# Designing a minibinder for an Arenimonas SPOR domain-containing protein

The target is a SPOR domain-containing protein from Arenimonas.

Target sequence: MSRKLIALSALLAVAVSACGKKEEENTEAAAPAVVAVPTTDDSNAWKQYLGSVAAKPEYQEVVTDRTIPYFLPSNSKTPDNLANTEESSPYSRQMEVVQPAIQRTVTKGNLLVFGSPDSKTMADFIVEAFDGAVPTALKGSHVLFIGKSEDAERVKAVVEAAGGGFLFEEVQ

Starting minibinder sequence: NPDDYDLSNREEFERFVRDIVKEWSKGSPARGFWLIRRYLKNWYEDGKITEAQYEANKEYRRRVQREYYRRLREEEQ

The two are predicted to dock like this:
């Protein structure tokens, strides 16, 4: 019961699977194996991968409230239904969720996890969501960017300018 | 209608921004601000505004967005 430091709020990280470990100290070292990087753009596989990376102890140690994943599929700016406009795209719908959270400074204690098969678009999305954010918007929060190293610096820049901690996991 | 505005004219751009914010303020302000950014980018890439106009209009949109969210934060206090 009390052994699960983050299990409740991190249902997504419940697979932390710290359960079933032997000694408490060793269970931290035996944190669940990271799911392999998907070889396709399958959204469920990517969400599972992102969750397994975020569950790593070094990332979870910064969380005082929630771990919140923000996923973009490949071709996220292509509409997925009727209107055939970017207004109906996965990118636009995710922006509708993320931008207010950043701009209204309601992220304290959270680890915001961003990942996509399309690292460039994910980084561009983050830069857009942070545009104009106050320097304290992410005070007490962290961003984990899971993507290619060539995209990490511009994400780091906007996160730190908003007062947040920046964490990076490179996708091979 | 976005096509009814001349985004190379500063007063018309400011009116465009205000109209979008008014239209989207209760529903999806993030979409409103994203639409403004997208139309600006399209006009710049199409050569309809100079780089100086593009940068100035981007800064105005950012200021409006910061003020919008500042007000929301104060109301939630």
């Amino acid at each position: 019961m009390s052994r699960k430091l983050i299990a409740l709020s991190a249902l997504l990280a419940v697979a932390v699977s710290a359960c079933g470990k032997k000694e408490e100290e060793n269970t931290e070292a035996a944190a669940p194996a990271v799911v392999a990087v998907p070889t396709t753009d399958d959204s469920n596989a990517w969400k599972q991968y992102l969750g397994s990376v975020a569950a790593k102890p070094e990332y979870q140690e910064v969380v005082t409230d929630r771990t919140i994943p923000y996923f973009l599929p490949s071709n996220s700016k292509t509409p997925d239904n009727l209107a055939n406009t970017e207004e109906s795209s996965p990118y636009s719908r995710q922006m509708e969720v993320v931008q207010p959270a950043i701009q209204r400074t309601v992220t304290k204690g959270n680890l915001l996890v961003f990942g996509s098969p399309d690292s460039k678009t994910m980084a561009d999305f983050i830069v857009e969501a942070f545009d104009g954010a106050v320097p304290t918007a992410l005070k007490g929060s962290h961003v984990l960017f899971i993507g290619k190293s060539e995209d990490a610096e511009r994400v780091k820049a906007v996160v730190e300018a908003a007062g947040g901690g920046f964490l990076f996991e490179e996708v091979q | 209608n976005p096509d009814d505005y001349d985004l190379s004219n500063r007063e018309e751009f400011e009116r465009f921004v205000r109209d979008i914010v008014k239209e989207w303020s209760k529903g999806s302000p993030a979409r409103g601000f994203w639409l403004i950014r997208r139309y600006l980018k399209n006009w710049y890439e199409d050569g309809k505004i100079t780089e100086a106009q593009y940068e100035a209009n981007k800064e105005y949109r950012r200021r409006v967005q910061r003020e919008y969210y500042r007000r929301l934060r104060e109301e939630e206090q």

Every structure and every effect on binding described here is predicted by computation, and none is measured.

## Side chains along helices 2 and 3

The first candidate, R31→K + E76→A, is predicted to weaken binding relative to the starting design, which remains the baseline. Binder R31 forms a salt bridge with target E96 and a hydrogen bond to the target backbone at E87, while binder E76 pairs with target R104. Lysine keeps the charge with fewer hydrogen-bond donors, and alanine cannot form a salt bridge. The variant has no reliable placement on the target, and either edit could be responsible.

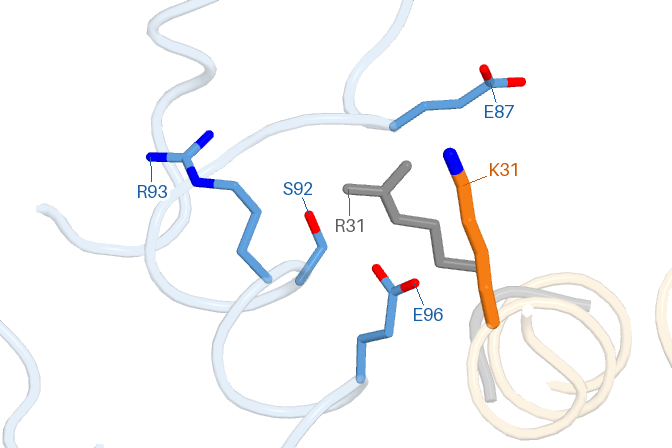
R31→K near target E87, S92, R93 and E96, with the old side chain gray, the new one orange and target residues blue. Only one of the repeated predictions is pictured each time, with dashes for its possible hydrogen bonds; the text goes by what most predictions agree on, which may be fewer bonds.

Y69→E comes out behind in the prediction. The binder's tyrosine, on helix 3, lies against target Q103 and R104. Glutamate might seem a natural partner for that arginine, but no dependable complex emerges, which suggests that charge cannot replace the tyrosine's broad contact.

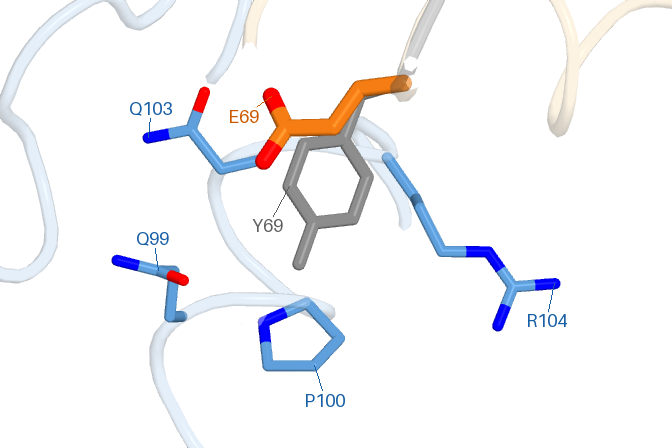
Y69→E, overlaid on the baseline pose, with target Q99, P100, Q103 and R104.

R62→N + R73→L underperforms in silico. In the baseline, binder R62 rests on target D131 and forms a salt bridge with it, and binder R73 hydrogen-bonds to the target backbone at Q103. Asparagine is short and neutral, and leucine's side chain cannot hydrogen-bond. With the binding mode uncertain, their separate effects are unknown.

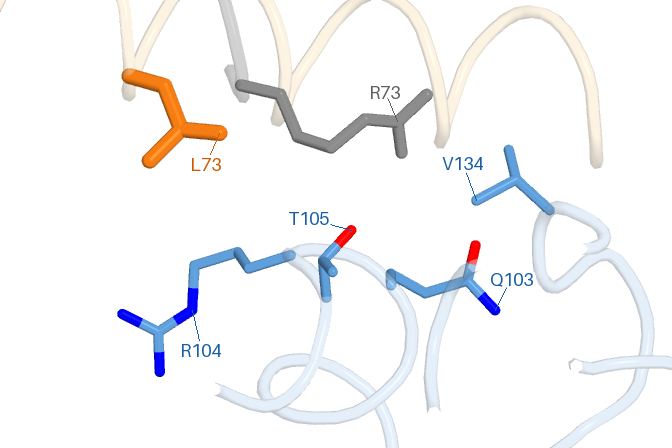
R73→L beside target Q103, R104, T105 and V134.

L35→N + Q65→H is predicted to weaken binding. Binder L35, on helix 2, only grazes target E87, whereas binder Q65 hydrogen-bonds to the target backbone at D131. A rigid histidine ring may be unable to reproduce that bond, though the edit is not tested alone and the variant's position is unresolved.

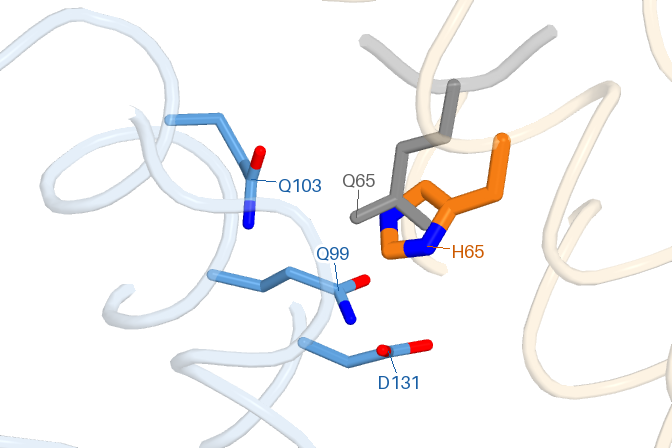
Q65→H among target Q99, Q103 and D131.

R38→I + Y69→G also falls behind in the prediction. Binder R38 has no lasting contact with the target, so suspicion falls on glycine, which removes the ring from target Q103 and R104 and tends to destabilize helices. The pair yields no trustworthy structure of the complex to check this against.

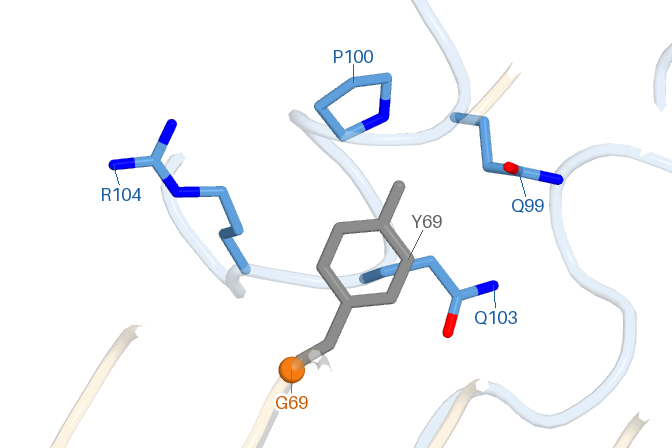
Y69→G, superimposed on the baseline pose, near target Q99, P100, Q103 and R104.

Y69→F underperforms in silico and leaves the binder's placement in doubt. Phenylalanine keeps the ring and loses only the hydroxyl, so an aromatic group alone appears insufficient. The baseline shows only packing against target Q103 and R104 here, which does not explain why the hydroxyl should matter.

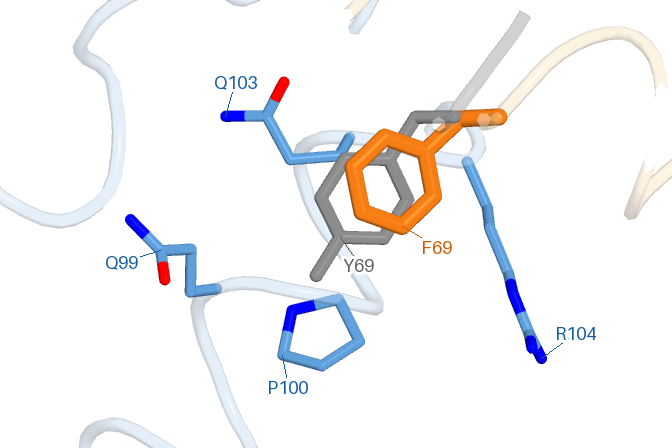
Y69→F next to target Q99, P100, Q103 and R104.

R62→P is predicted to weaken binding, with no well-defined complex. Proline gives up the arginine's contacts with target D131, and it also lacks the backbone NH that a helix needs. Distortion of the binder's helix 3 is therefore a plausible cause.

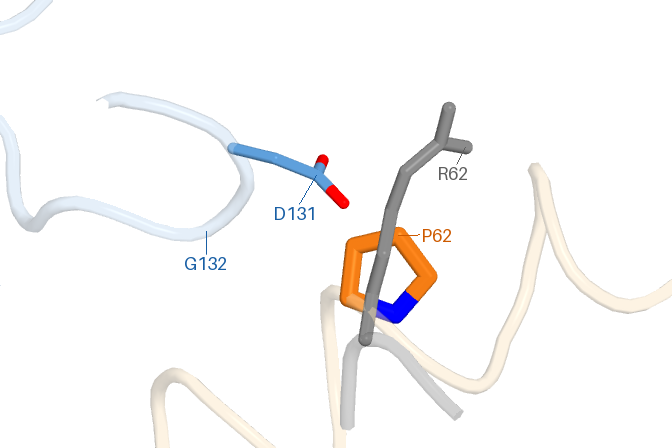
R62→P opposite target D131 and G132.

## The end of helix 3 and target R104

L72→Q + R73→N comes out ahead in the prediction and becomes the baseline. Binder position 72 merely brushes target R104 before and after. Position 73 trades its bond to the backbone of target Q103 for packing on R104 and hydrogen bonds to that residue's backbone and side chain. A neutral amide plausibly suits this neighbor better than a second positive charge.

Further back along the helix, binder R62 now touches target G132, binder R66 bonds to the G132 backbone, and binder Q65 packs against target Q103. The gain belongs to the two edits together.

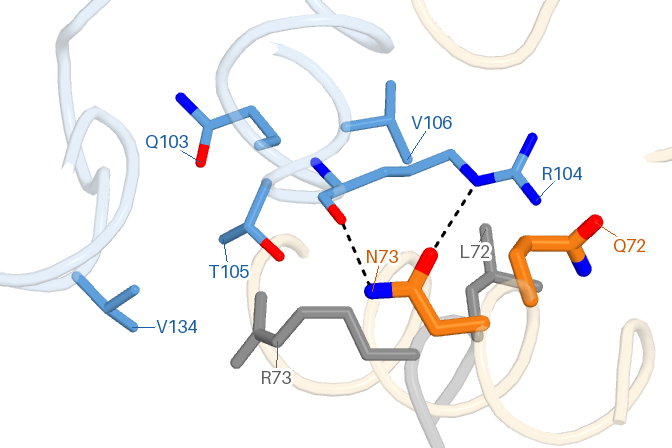
L72→Q + R73→N with target Q103, R104, T105, V106 and V134.

N73→T leaves predicted binding essentially unchanged, so asparagine stays. Threonine loses the hydrogen bonds and makes only glancing contact with target R104. Meanwhile, binder W24, W34 and R38 gain contacts with target T85, L82 and D80, respectively. Either these compensate, or the asparagine's bonds matter less than their appearance suggests.

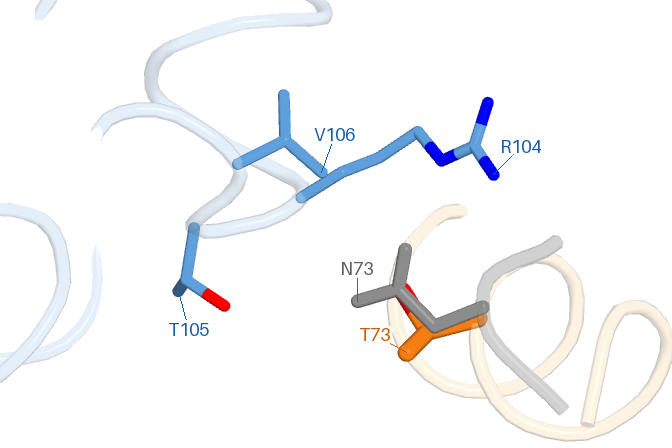
N73→T beside target R104, T105 and V106.

## Target D131 and the surrounding surface

R61→Q is predicted to weaken binding greatly. Binder R61 forms a salt bridge with target D131, which neutral glutamine cannot do, and the variant finds no convincing position on the target. Because the edit stands alone, it is good evidence that this charge pair helps anchor helix 3.

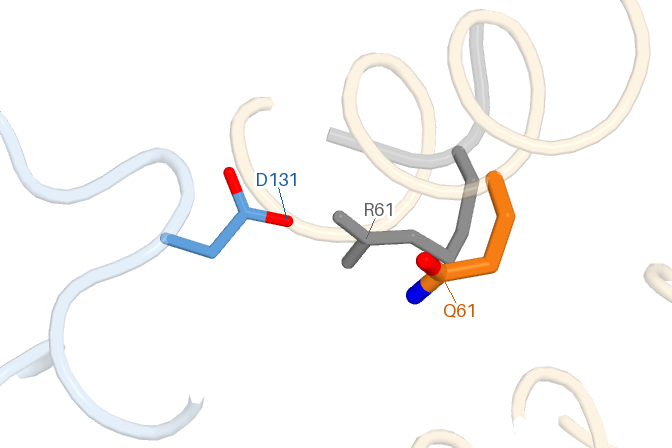
R61→Q facing target D131.

R62→Q + Y69→L comes out far behind in the prediction, without a credible binding mode. Binder R62 had contacted target D131 and G132, and binder Y69 had covered target P100, Q103 and R104. Glutamine removes a charge, while leucine offers neither a flat ring nor a hydroxyl. The earlier results at position 69 make leucine a likely contributor.

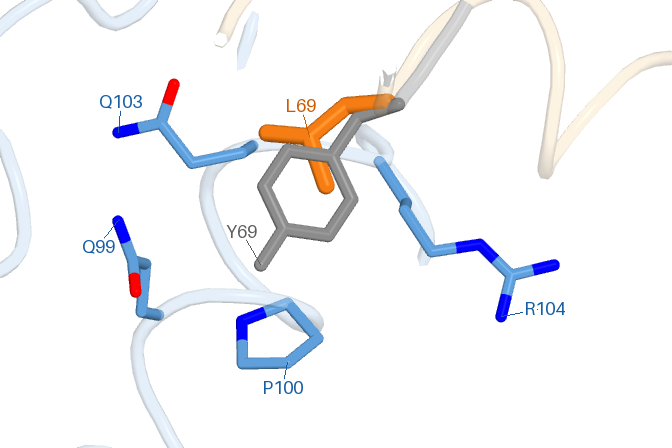
Y69→L, laid onto the baseline pose, with target Q99, P100, Q103 and R104.

R31→Q + Q65→E underperforms by a wide margin in silico. Glutamine at binder position 31 cannot keep the salt bridge with target E96. Binder Q65 links target Q103 to the backbone of D131 through hydrogen bonds, and glutamate would replace its donor group with a negative charge near that aspartate. Either change could account for the loss of a defined complex.

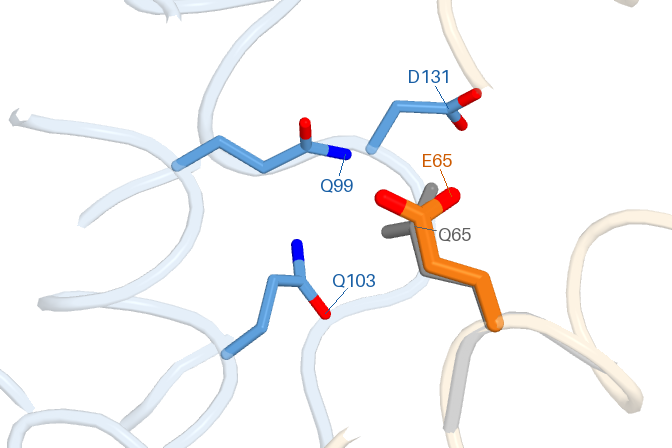
Q65→E, overlaid on the baseline pose, among target Q99, Q103 and D131.

Q65→K is predicted to weaken binding sharply, again leaving the placement unresolved. A positive charge near target D131 looks attractive, but lysine lacks the amide that lets glutamine both donate and accept hydrogen bonds. Together with the histidine and glutamate results, this suggests that the position needs glutamine's particular geometry.

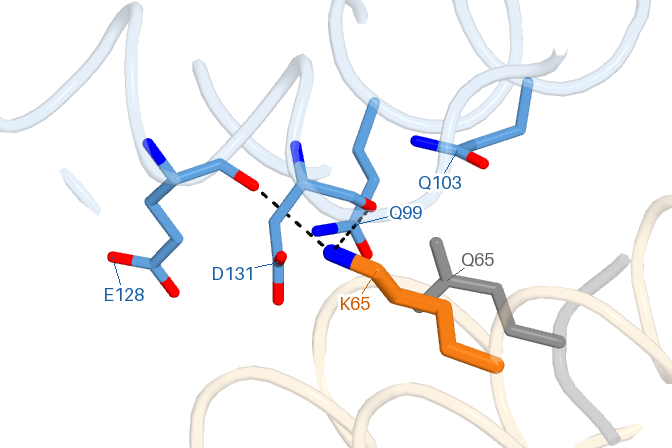
Q65→K near target Q99, Q103, E128 and D131.

Y39→N + R70→A makes little difference in the prediction and is not adopted. Neither binder position, on helices 2 and 3 respectively, contacts the target consistently before or after, which fits their tolerance of change. Binder K41 comes close to the like-charged target K77, with no evident net cost.

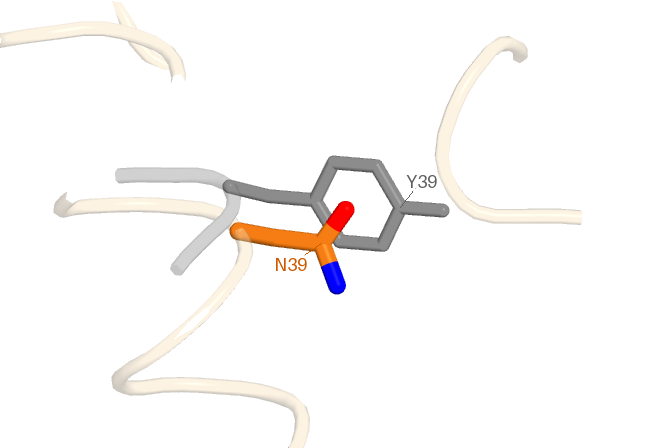
Y39→N, with no target residue close enough to be drawn.

L35→Y + R62→M falls far behind in silico. Binder L35 has no persistent target contact in this baseline, but the bulkier tyrosine may be hard to accommodate. Methionine keeps much of the reach of binder R62 while offering no good hydrogen-bond donor to target D131. No reliable complex is available to distinguish these explanations.

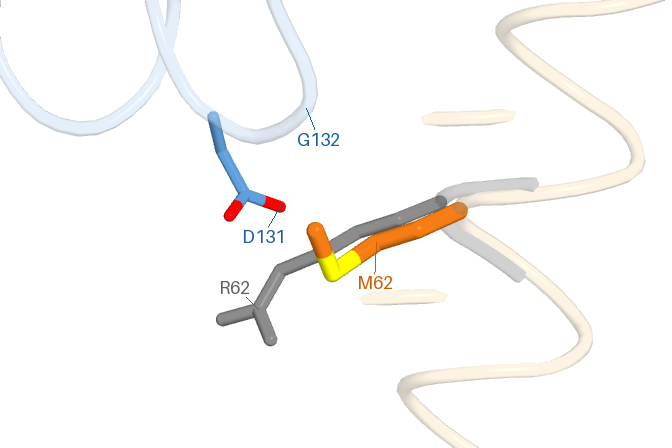
R62→M beside target D131 and G132.

## The loop and helix 2 at target E96 and E128

S28→K is predicted to strengthen binding greatly and joins the baseline. Serine, in the binder loop before helix 2, packs against target E96 and hydrogen-bonds to it. Lysine keeps the packing and loses that bond, while the backbones of binder A30 and R31 gain hydrogen bonds to E96.

The inference is that the glutamate now sits better against the start of helix 2, where free backbone NH groups welcome a negative charge. Lysine may also suit the acidic surroundings, although it shows no salt bridge.

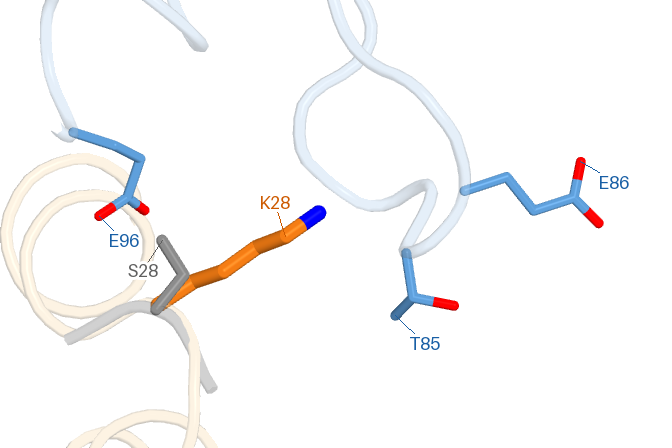
S28→K near target T85, E86 and E96.

W34→S outperforms the baseline in silico and is carried forward. The binder's tryptophan, on helix 2, packs against target L82, whereas serine hydrogen-bonds to target E128. Binder R37 also gains a salt bridge with target D131. Removing the large ring may let the helix settle against these acidic residues, so a smaller side chain can make a better interface.

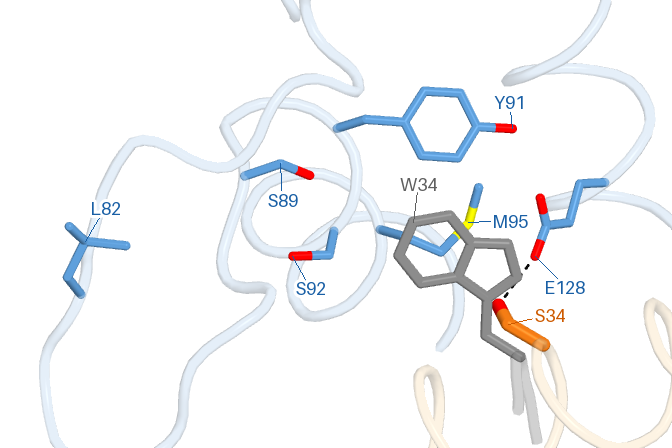
W34→S with target L82, S89, Y91, S92, M95 and E128.

## Helix 3 at target D131 and G132

R62→Q leaves predicted binding about the same, and the baseline keeps arginine. Glutamine replaces the salt bridge to target D131 with a hydrogen bond and still packs on target G132. The charge is thus dispensable here, perhaps because binder R37 and R61 also pair with D131. This points toward Y69→L as the trouble in the earlier pair, though the baseline has since changed.

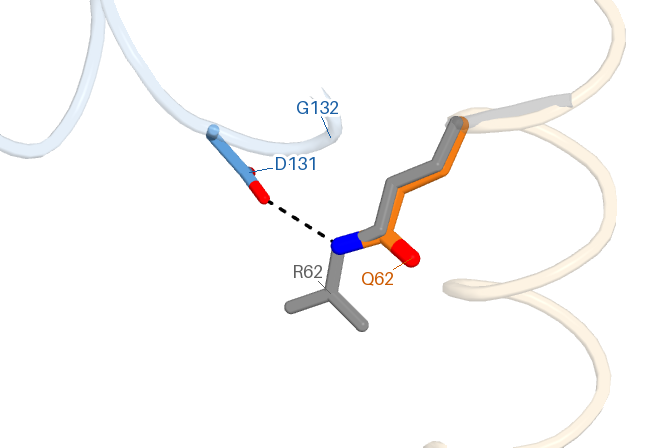
R62→Q opposite target D131 and G132.

## What the target asks of a binder

The best design carries S28→K + W34→S + L72→Q + R73→N. It comes out far ahead of the starting design in the prediction, with a confidently modelled interface.

Final sequence: NPDDYDLSNREEFERFVRDIVKEWSKGKPARGFSLIRRYLKNWYEDGKITEAQYEANKEYRRRVQREYYRRQNEEEQ

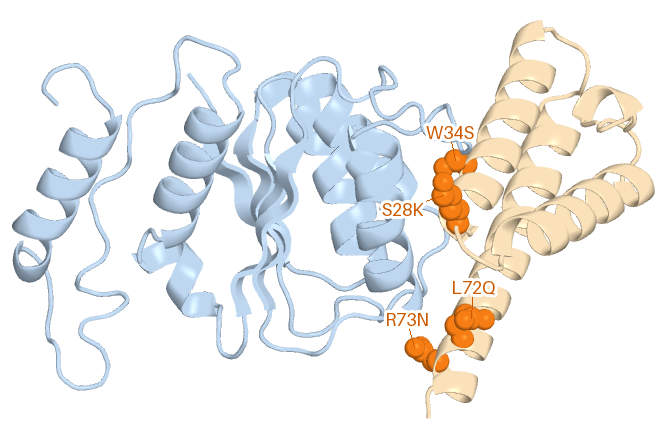
The whole final complex, with the target pale blue, the binder pale orange and side chains that differ from the start as orange spheres.

The predictions favor a binder that surrounds target D131 with positive charges and hydrogen-bond donors. Arginine at binder position 61 appears essential, with R37 supplying another salt bridge, while position 62 accepts arginine or glutamine. Binder Q65 links the D131 backbone to target Q103, and binder R66 engages target G132 and V134.

Against the target helix bearing Q99, P100, Q103 and R104, the preferred residue is tyrosine at binder position 69. In the final model it packs on all four and hydrogen-bonds to Q99. Beside target R104, a small neutral polar residue at binder position 73, asparagine or threonine, works in the presence of Q72, and binder E76 provides a salt bridge.

At target E96, the predictions favor lysine at binder position 28 and hydrogen bonds from the backbone of binder A30 and R31, with A30 also packing on target M95 and Q99. Near target E128, they prefer a small hydroxyl-bearing serine at binder position 34 to a bulky tryptophan.

The predictions argue against neutralizing binder R61, putting proline at position 62, or replacing Q65 or Y69, where even phenylalanine falls short. Replacing binder R31, L35 or E76 also warrants caution, although those edits are tested only in pairs.